Designing a minibinder against an Actinomycetes N-acetyltransferase

The target is an N-acetyltransferase from Actinomycetes: MYLPDYDVTLEPLRADHADAVLAFERENRQYFASWIWDRGDEFFTDYATRHAALLAEQEADVCRFHVLVDGTGAVVGRVNLMDLVNGSAELGYRIAEKWAGKGLATAAVRAIIEVARTDYGLTALTAGASDHNGASQAVLTRTGFRPVGSSSTDLGPGKKYELSLESE

The starting binder is: MTKEEFEERVEAVAAELPEQERRLFLWYVGTRFSYNPPLVPLSPEEIRETNPRLRQKFREILEAR

Backbone model:
């Protein structure tokens, strides 16, 4: 799905994305570590095995992984639907630091909501955000997610969110 | 909890599981939480056999204590 305001495309994860995803994770490593646990050196040393693991989960139809690709072919974000069960999936995403505060996260979440409803036939999404991650909470709220309880996160207490994809 | 404390808890829980459940548990943790055990490749069919009980057990174990 093309996002014309950003010249960015939401693409299902492919084997040929591996180098671009690795570069994205390296470039943004310190930025992401401020919100979640750092990946650790082993992630970067053997990324090929990690990428193959993602593709295997996708082939098993238990997750649907996506990347945001800009006009140069660079990965600038990841947008994932994890643990597909009974028409529901958990949303996770991360956006490159250089795109922070420019509305890309909101646009990407709106795009995956549409894909989840129309292409994947999902009826609900869940998500979590740390209490200290106000930007993520704002994105979830702006896109229609509602808080439904507390959750533990890797950075401490957080909130659990839900979104119904059904009409009405 | 620190990442090191999380990793210790994961290893302790994994050590208590039967071998097949342990493989699935470590796979599940490693693909979702930036936990870095050596991944043992699973076929898509093995991954698909992960069921709601294993997911619920994982969450309950990690949230306990």
């Amino acid at each position: 799905m093309y996002l014309p305001d950003y010249d960015v495309t939401l693409e299902p994860l492919r084997a040929d994305h591996a180098d671009a995803v690795l570069a994205f994770e390296r470039e943004n490593r310190q930025y992401f570590a401020s919100w979640i646990w750092d990946r650790g050196d082993e992630f970067f040393t053997d990324y090929a095995t990690r990428h193959a693991a993602l593709l295997a989960e996708q082939e098993a139809d238990v997750c649907r992984f996506h990347v945001l690709v800009d006009g140069t072919g660079a990965v600038v974000g990841r947008v994932n639907l994890m643990d597909l069960v009974n028409g529901s999936a958990e949303l996770g995403y991360r956006i490159a630091e250089k795109w922070a505060g420019k509305g890309l996260a909101t646009a990407a979440v709106r795009a995956i909501i549409e894909v989840a409803r129309t292409d994947y036939g999902l009826t609900a999404l869940t998500a979590g955000a740390s209490d200290h991650n106000g930007a993520s909470q704002a994105v979830l709220t702006r896109t229609g997610f509602r808080p439904v309880g507390s959750s533990s996160t890797d950075l401490g207490p957080g909130k659990k969110y839900e979104l119904s994809l059904e009409s009405e | 909890m620190t990442k090191e404390e999380f990793e210790e808890r994961v290893e302790a829980v994994a050590a208590e599981l039967p071998e097949q459940e342990r493989r699935l548990f470590l796979w599940y943790v490693g693909t979702r939480f930036s936990y870095n055990p050596p991944l043992v490749p699973l076929s898509p069919e093995e991954i698909r056999e992960t069921n709601p009980r294993l997911r619920q057990k994982f969450r309950e174990i990690l949230e306990a204590r």

Nothing here is measured: every structure and every effect on binding is a computed prediction.

1. The first variant makes the substitutions L39T and R48K in the starting binder. Predicted affinity is essentially unchanged. In the binder's loop, L39 rests against target T49 and R50, contacts the shorter threonine gives up. On helix 3, K48 still meets target A60 but lacks arginine's hydrogen bond to its backbone. Neither lost interaction seems essential, and the starting design remains the current lead.

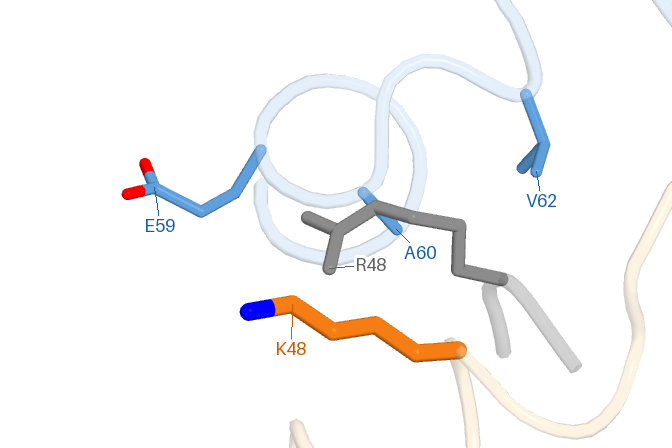
R48K beside target E59, A60 and V62, with the old side chain gray, the new one orange and target residues blue. In every panel, a dashed line is a polar contact in that particular model; the text counts only contacts that most of the models share.

2. With W27R and P52L, predicted affinity falls. W27 on helix 2 lies against target A53 and E57, while P52 on helix 3 only grazes target V85. The variant cannot be placed reliably on the target, so its new contacts are unknown and neither substitution can be singled out. Both are dropped.

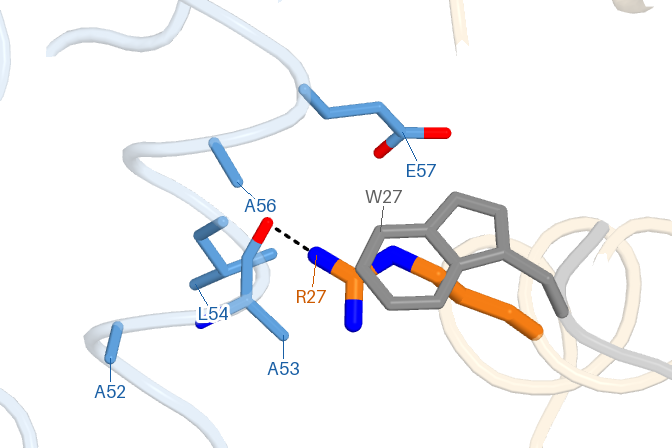
W27R with target A53, L54, A56 and E57.

3. Combining M1W, T2Y, P37E and L39S makes predicted affinity fall. In the current lead, M1 and T2 brush target W37, the backbone of P37 hydrogen-bonds to target R50, and L39 covers target T49 and R50. No dependable model of the new complex emerges. Removing proline may loosen the loop, though any of the four could contribute, and none is kept.

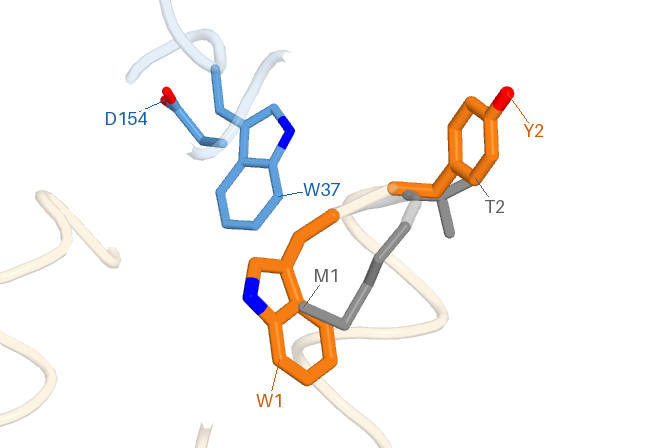
M1W and T2Y near target W37 and D154, with the variant laid onto the earlier design's pose.

4. This variant carries F6E, R32K, N36S and L42E. Predicted affinity falls sharply. F6 on helix 1 ordinarily sits against target W37, and R32 on helix 2 forms salt bridges with target E57 and D83. In the loop, N36 hydrogen-bonds to target R50 and the backbone of target R39, while L42 hardly reaches target A56. The rejected variant's position is uncertain, but glutamate is probably a poor partner for tryptophan, and lysine may span two carboxylates less well than arginine's broad guanidinium group.

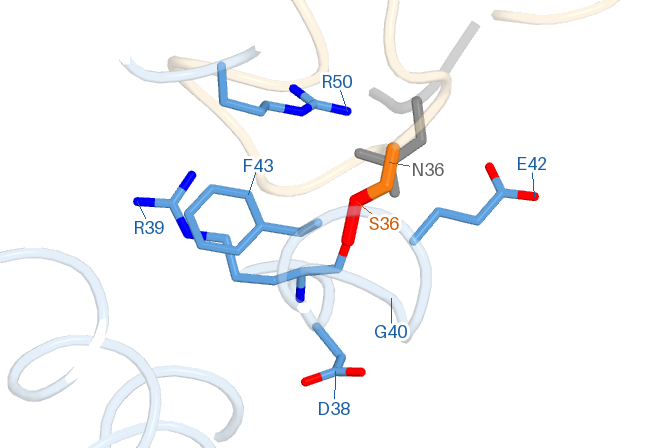
N36S among target R39, E42, F43 and R50.

5. Next come K3A, F33Y, I47L and R55Y, and predicted affinity falls a long way. K3 on helix 1 lies along target W37 and hydrogen-bonds to the backbone of target D38; loop residue F33 skims the same tryptophan. On helix 3, I47 nestles among target A56, E57, A60 and V62, and R55 meets target D83. Alanine cannot supply lysine's hydrogen bond, but without a trustworthy new structure the cause stays open. The current lead stands.

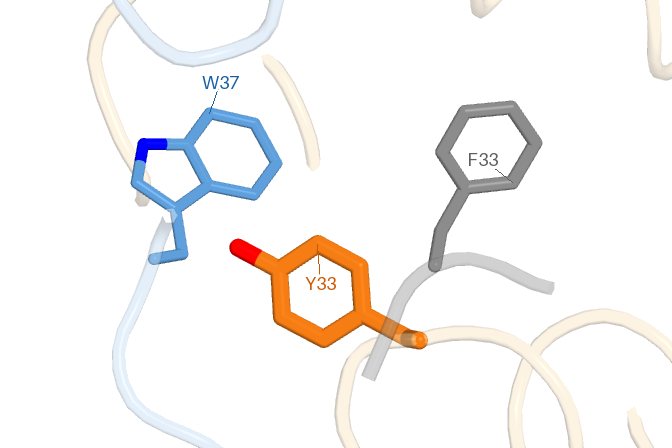
F33Y near target W37, with the variant superimposed on the earlier design's pose.

6. When E8A, W27V, E46A and K57L are made together, predicted affinity rises. W27 presses on target A53 and E57, whereas V27 only just reaches A53. The other three positions have no lasting target contact before or after. Elsewhere, binder N36 gains contact with target F43. Removing the bulky ring may let the binder settle differently, or the other changes may help its helices. All four enter the current lead.

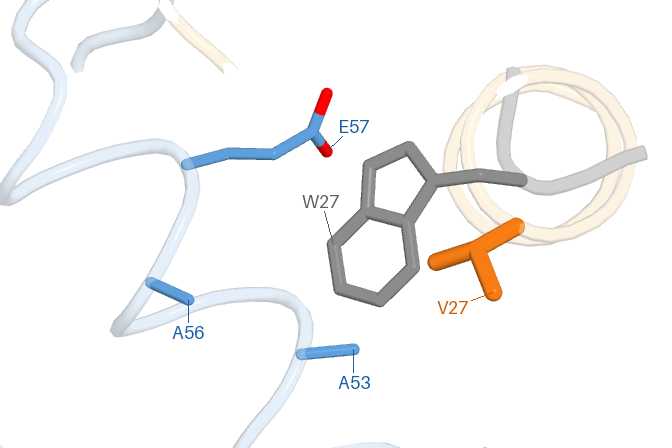
W27V facing target A53, A56 and E57.

7. The pair P37S and R48M brings a steep fall in predicted affinity. P37 now lightly touches target R50, and R48 contacts target A60 and hydrogen-bonds to its backbone. The new binding arrangement is unresolved. Methionine cannot make that bond, but variant 1 loses it at no evident cost, so a more flexible loop or the missing positive charge seems a likelier cause. Neither substitution is retained.

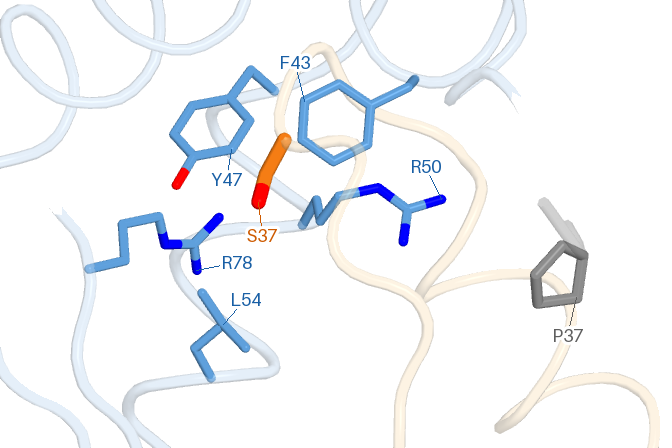
P37S near target F43, Y47 and R50, with the variant overlaid on the earlier design's pose.

8. Y28D and N51Q are tried together. Predicted affinity falls sharply, and the pair is discarded. Y28 on helix 2 touches and hydrogen-bonds to target D83, while N51 on helix 3 sits against target V62. Although the new contacts cannot be assigned, a short, negative aspartate would plausibly lose the hydrogen bond and repel target D83.

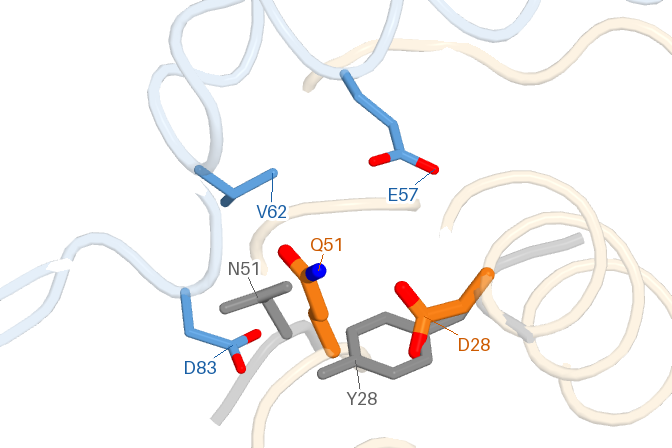
N51Q and Y28D with target E57, V62 and D83.

9. Under F6L, V27K, R32Y and R48K, predicted affinity falls far below that of the current lead, which stays in place. The original residues face target W37, A53, the E57 and D83 pair, and A60, respectively. The variant has no well-defined placement. R48K is tolerated in variant 1, which points toward the other three; in particular, neutral tyrosine cannot replace the salt bridges of R32.

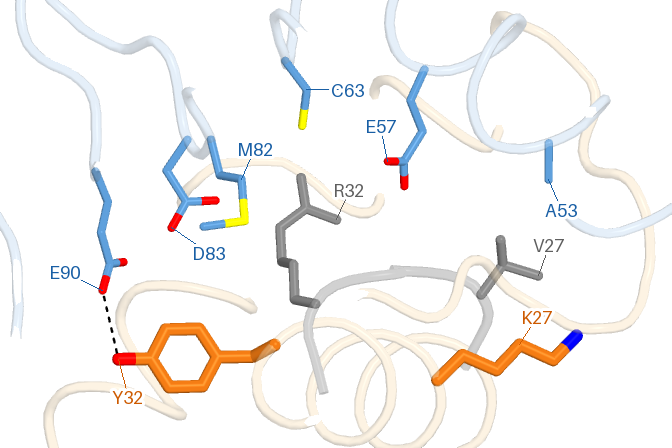
R32Y and V27K with target A53, E57, M82 and D83.

10. Two serines are introduced, G30S and N51S, and predicted affinity rises. On helix 2, the backbone hydrogen bond from G30 to target R50 gives way to a glancing contact, while S51 preserves the contact with target V62. The binder's loop adjusts: S34 meets target R39, and the P37 backbone gains a hydrogen bond to target R50 as N36 loses one. These exchanges do not clearly explain the gain. The variant becomes the current lead.

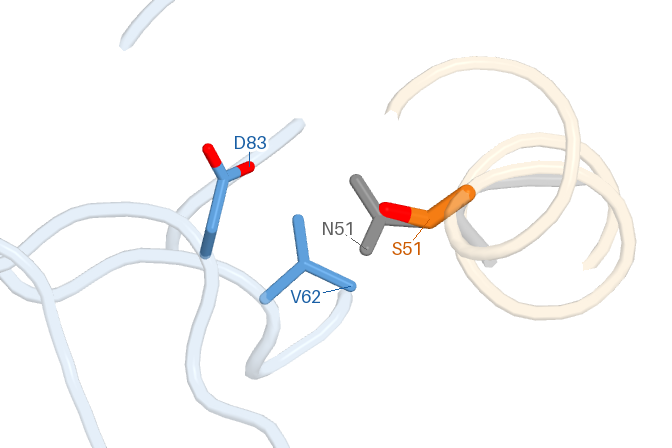
N51S beside target V62 and D83.

11. The substitutions here are F6Y, Y28L, N36E and I47T. There is a large fall in predicted affinity, and none is adopted. With no reliable model of this complex, only the old contacts offer clues. Leucine lacks the hydroxyl that Y28 offers target D83, and N36E puts a negative charge where the binder meets target E42. The other two add polar groups to side chains that rest on target W37 and around target A60.

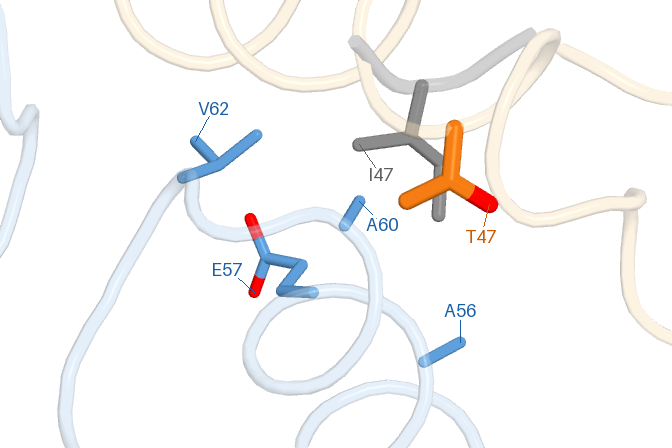
I47T among target A56, E57, A60 and V62.

12. With K3L and V27L, predicted affinity falls steeply. L3 still lies against target W37 but loses the hydrogen bond to the target D38 backbone. L27 reaches target A53 and E57, much as W27 does in the starting binder, and binder S51 loses its contact with target V62. The missing bond, extra bulk at position 27, or both may be responsible; added contact need not mean a better fit. The current lead is unchanged.

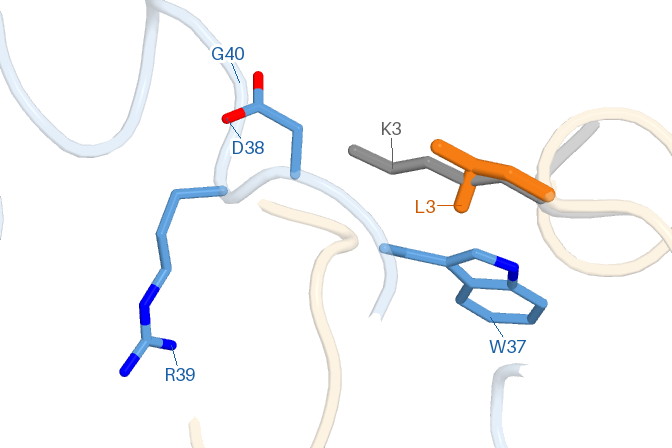
K3L alongside target W37, D38, R39 and G40.

13. L42V is paired with P52A, and predicted affinity rises. Valine, like leucine, only skims target A56, and position 52 has no persistent contact in either form. The differences appear elsewhere: V27 settles onto target A53, and N36 regains its hydrogen bond to target R50, while binder T31, S34 and L39 lose contacts with target A53, R39 and T49, respectively. The benefit is presumably indirect, perhaps a small shift in how the binder sits. Both substitutions are carried forward.

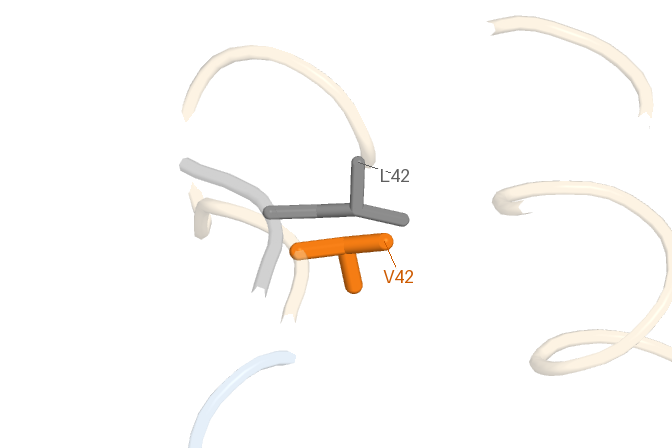
L42V, with no target residue near enough to be drawn.

14. This variant combines E7I, F33Y, I47V and F58L. Predicted affinity rises, making it the current lead. V47 keeps target E57 and A60 but releases A56 and V62. Where F33 rests on target W37, Y33 only brushes target W37 and D154, and positions 7 and 58 make no sustained target contact. Binder R32 gains target M82 and S51 gains target V62, while Y28 sits less closely on target D83 and N36 loses a hydrogen bond to target R50. The smaller valine may let its neighbours approach, but its effect is not isolated.

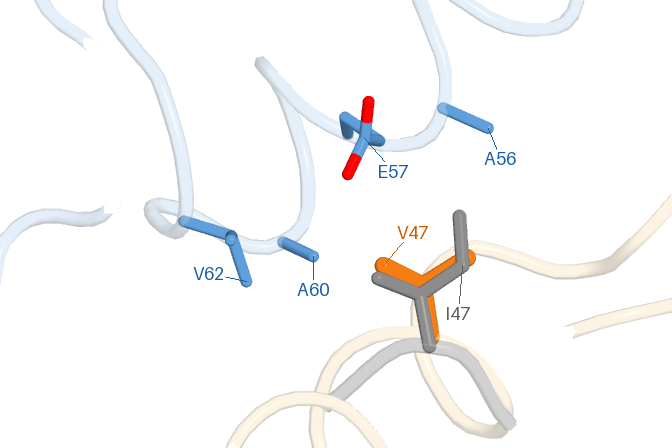
I47V with target A56, E57, A60 and V62.

15. R23E and S34G accompany two reversions, Y33F and V47I. Predicted affinity falls. F33 and I47 recover their earlier contacts, and position 23 stays off the interface. In the loop, S34 touches target W37 and hydrogen-bonds to its backbone, whereas glycine merely grazes that stretch. Binder N36 also trades contact with target E42 for a hydrogen bond to target R50. Losing the serine's bond is a plausible cost, though the reversions may also matter. The variant is set aside.

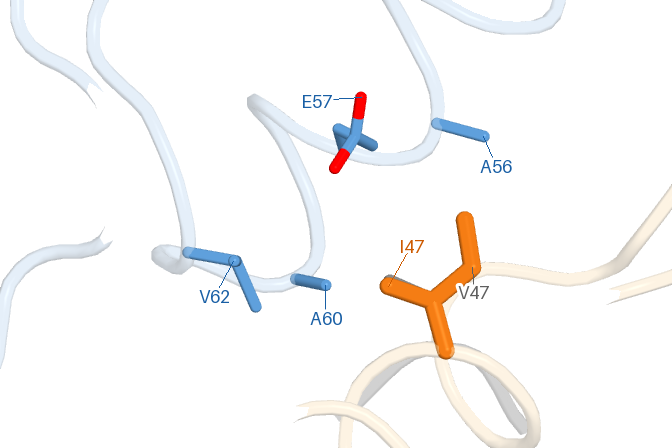
V47I with target A56, E57, A60 and V62.

16. After F6I and P37M, predicted affinity falls heavily. I6 still contacts target W37, and M37 keeps the backbone hydrogen bond to target R50. Around them, however, K3 loses its bond to target D38, V27 leaves target A53, and N36 switches from the backbone of target R39 to that of E42. The aromatic ring, the rigid proline, or both may hold neighbouring residues in register. Neither substitution is kept.

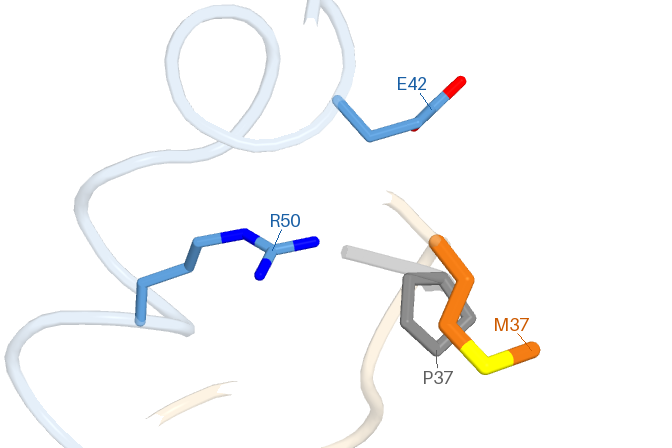
P37M near target E42 and R50.

17. F6L is combined with R32G, and predicted affinity falls sharply. F6 lies against target W37, while R32 pairs with target E57 and D83 and leans on target M82. The variant's orientation is too uncertain to read contacts from, but glycine has no side chain to do any of arginine's work. Losing the ring at position 6 may add to the cost. The current lead holds.

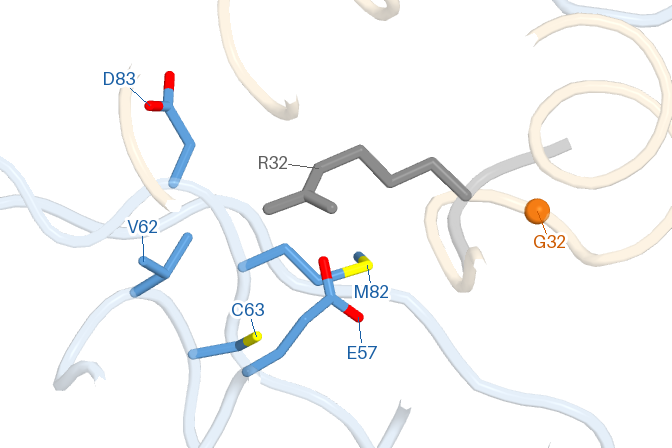
R32G among target E57, M82 and D83.

18. With M1W, R32W, Y33R and S51W, predicted affinity falls by a wide margin, and the variant is rejected. W32 contacts target D83 and E90 but forms no salt bridges. R33 makes a new one with target D154, W51 still meets target V62, and W1 remains peripheral. On helix 2, V27 and T31 lose target A53 and L54, respectively. The new salt bridge apparently cannot make up for the lost ones, the added bulk, or both.

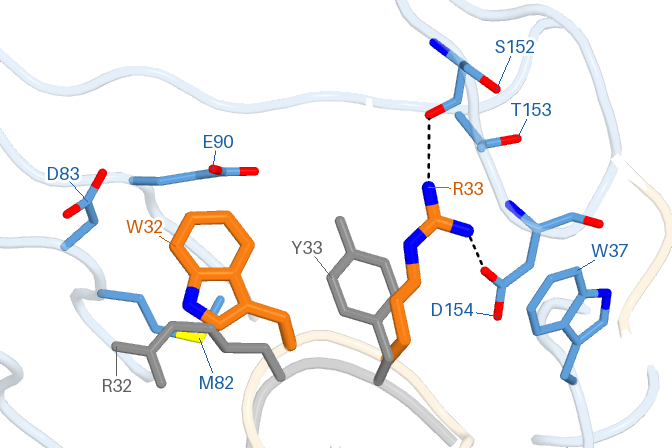
R32W and Y33R with target W37, D83, E90 and D154.

The best design overall is variant 14, whose predicted affinity is far above that of the starting binder and whose interface is modelled with confidence. It accumulates E7I, E8A, W27V, G30S, F33Y, L42V, E46A, I47V, N51S, P52A, K57L and F58L.

Its sequence is: MTKEEFIARVEAVAAELPEQERRLFLVYVSTRYSYNPPLVPVSPEAVRETSARLRQLLREILEAR

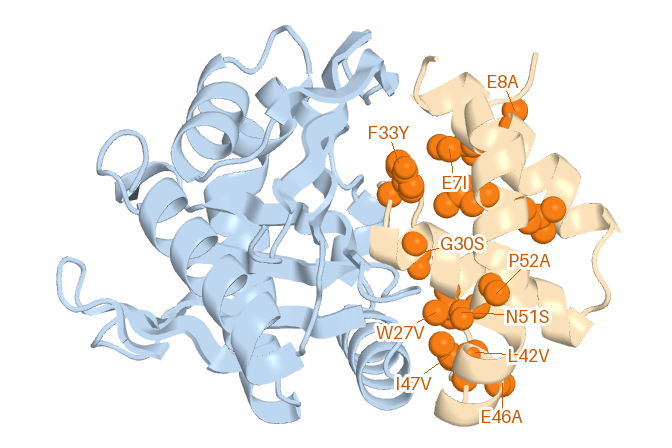
The whole final complex, with the target pale blue, the binder pale orange and side chains that differ from the start as orange spheres.

What does this target want from a binder? Because the substitutions come in groups, preferences at single positions are inferences. At the acidic patch formed by target E57 and D83, the predictions favor arginine at binder position 32 to bridge both carboxylates, supported by hydrogen bonds from Y28 to target D83 and from T31 to target E57. Every variant replacing R32 or Y28 fares much worse, including one that keeps the charge with lysine.

Around target W37, the predictions favor phenylalanine at binder position 6, together with K3 and S34, which both touch the tryptophan and hydrogen-bond to the target backbone. In the binder's loop, they favor the neutral amide of N36 and the rigid P37, which between them engage target R39, E42, F43 and R50.

Along the target surface from A53 to V62, the predictions favor compact binder residues: V27, P44, V47 and S51, with the longer R48 and R55 reaching target A60 and D83. Binder L39 and the hydrogen bond from R48 appear dispensable. The changes to avoid, on this computed evidence, are bulk or positive charge at position 27, acidic residues facing the target's carboxylates, replacement of F6 or P37, and giving up the R32 salt bridges or the K3 and S34 hydrogen bonds in exchange for more hydrophobic contact.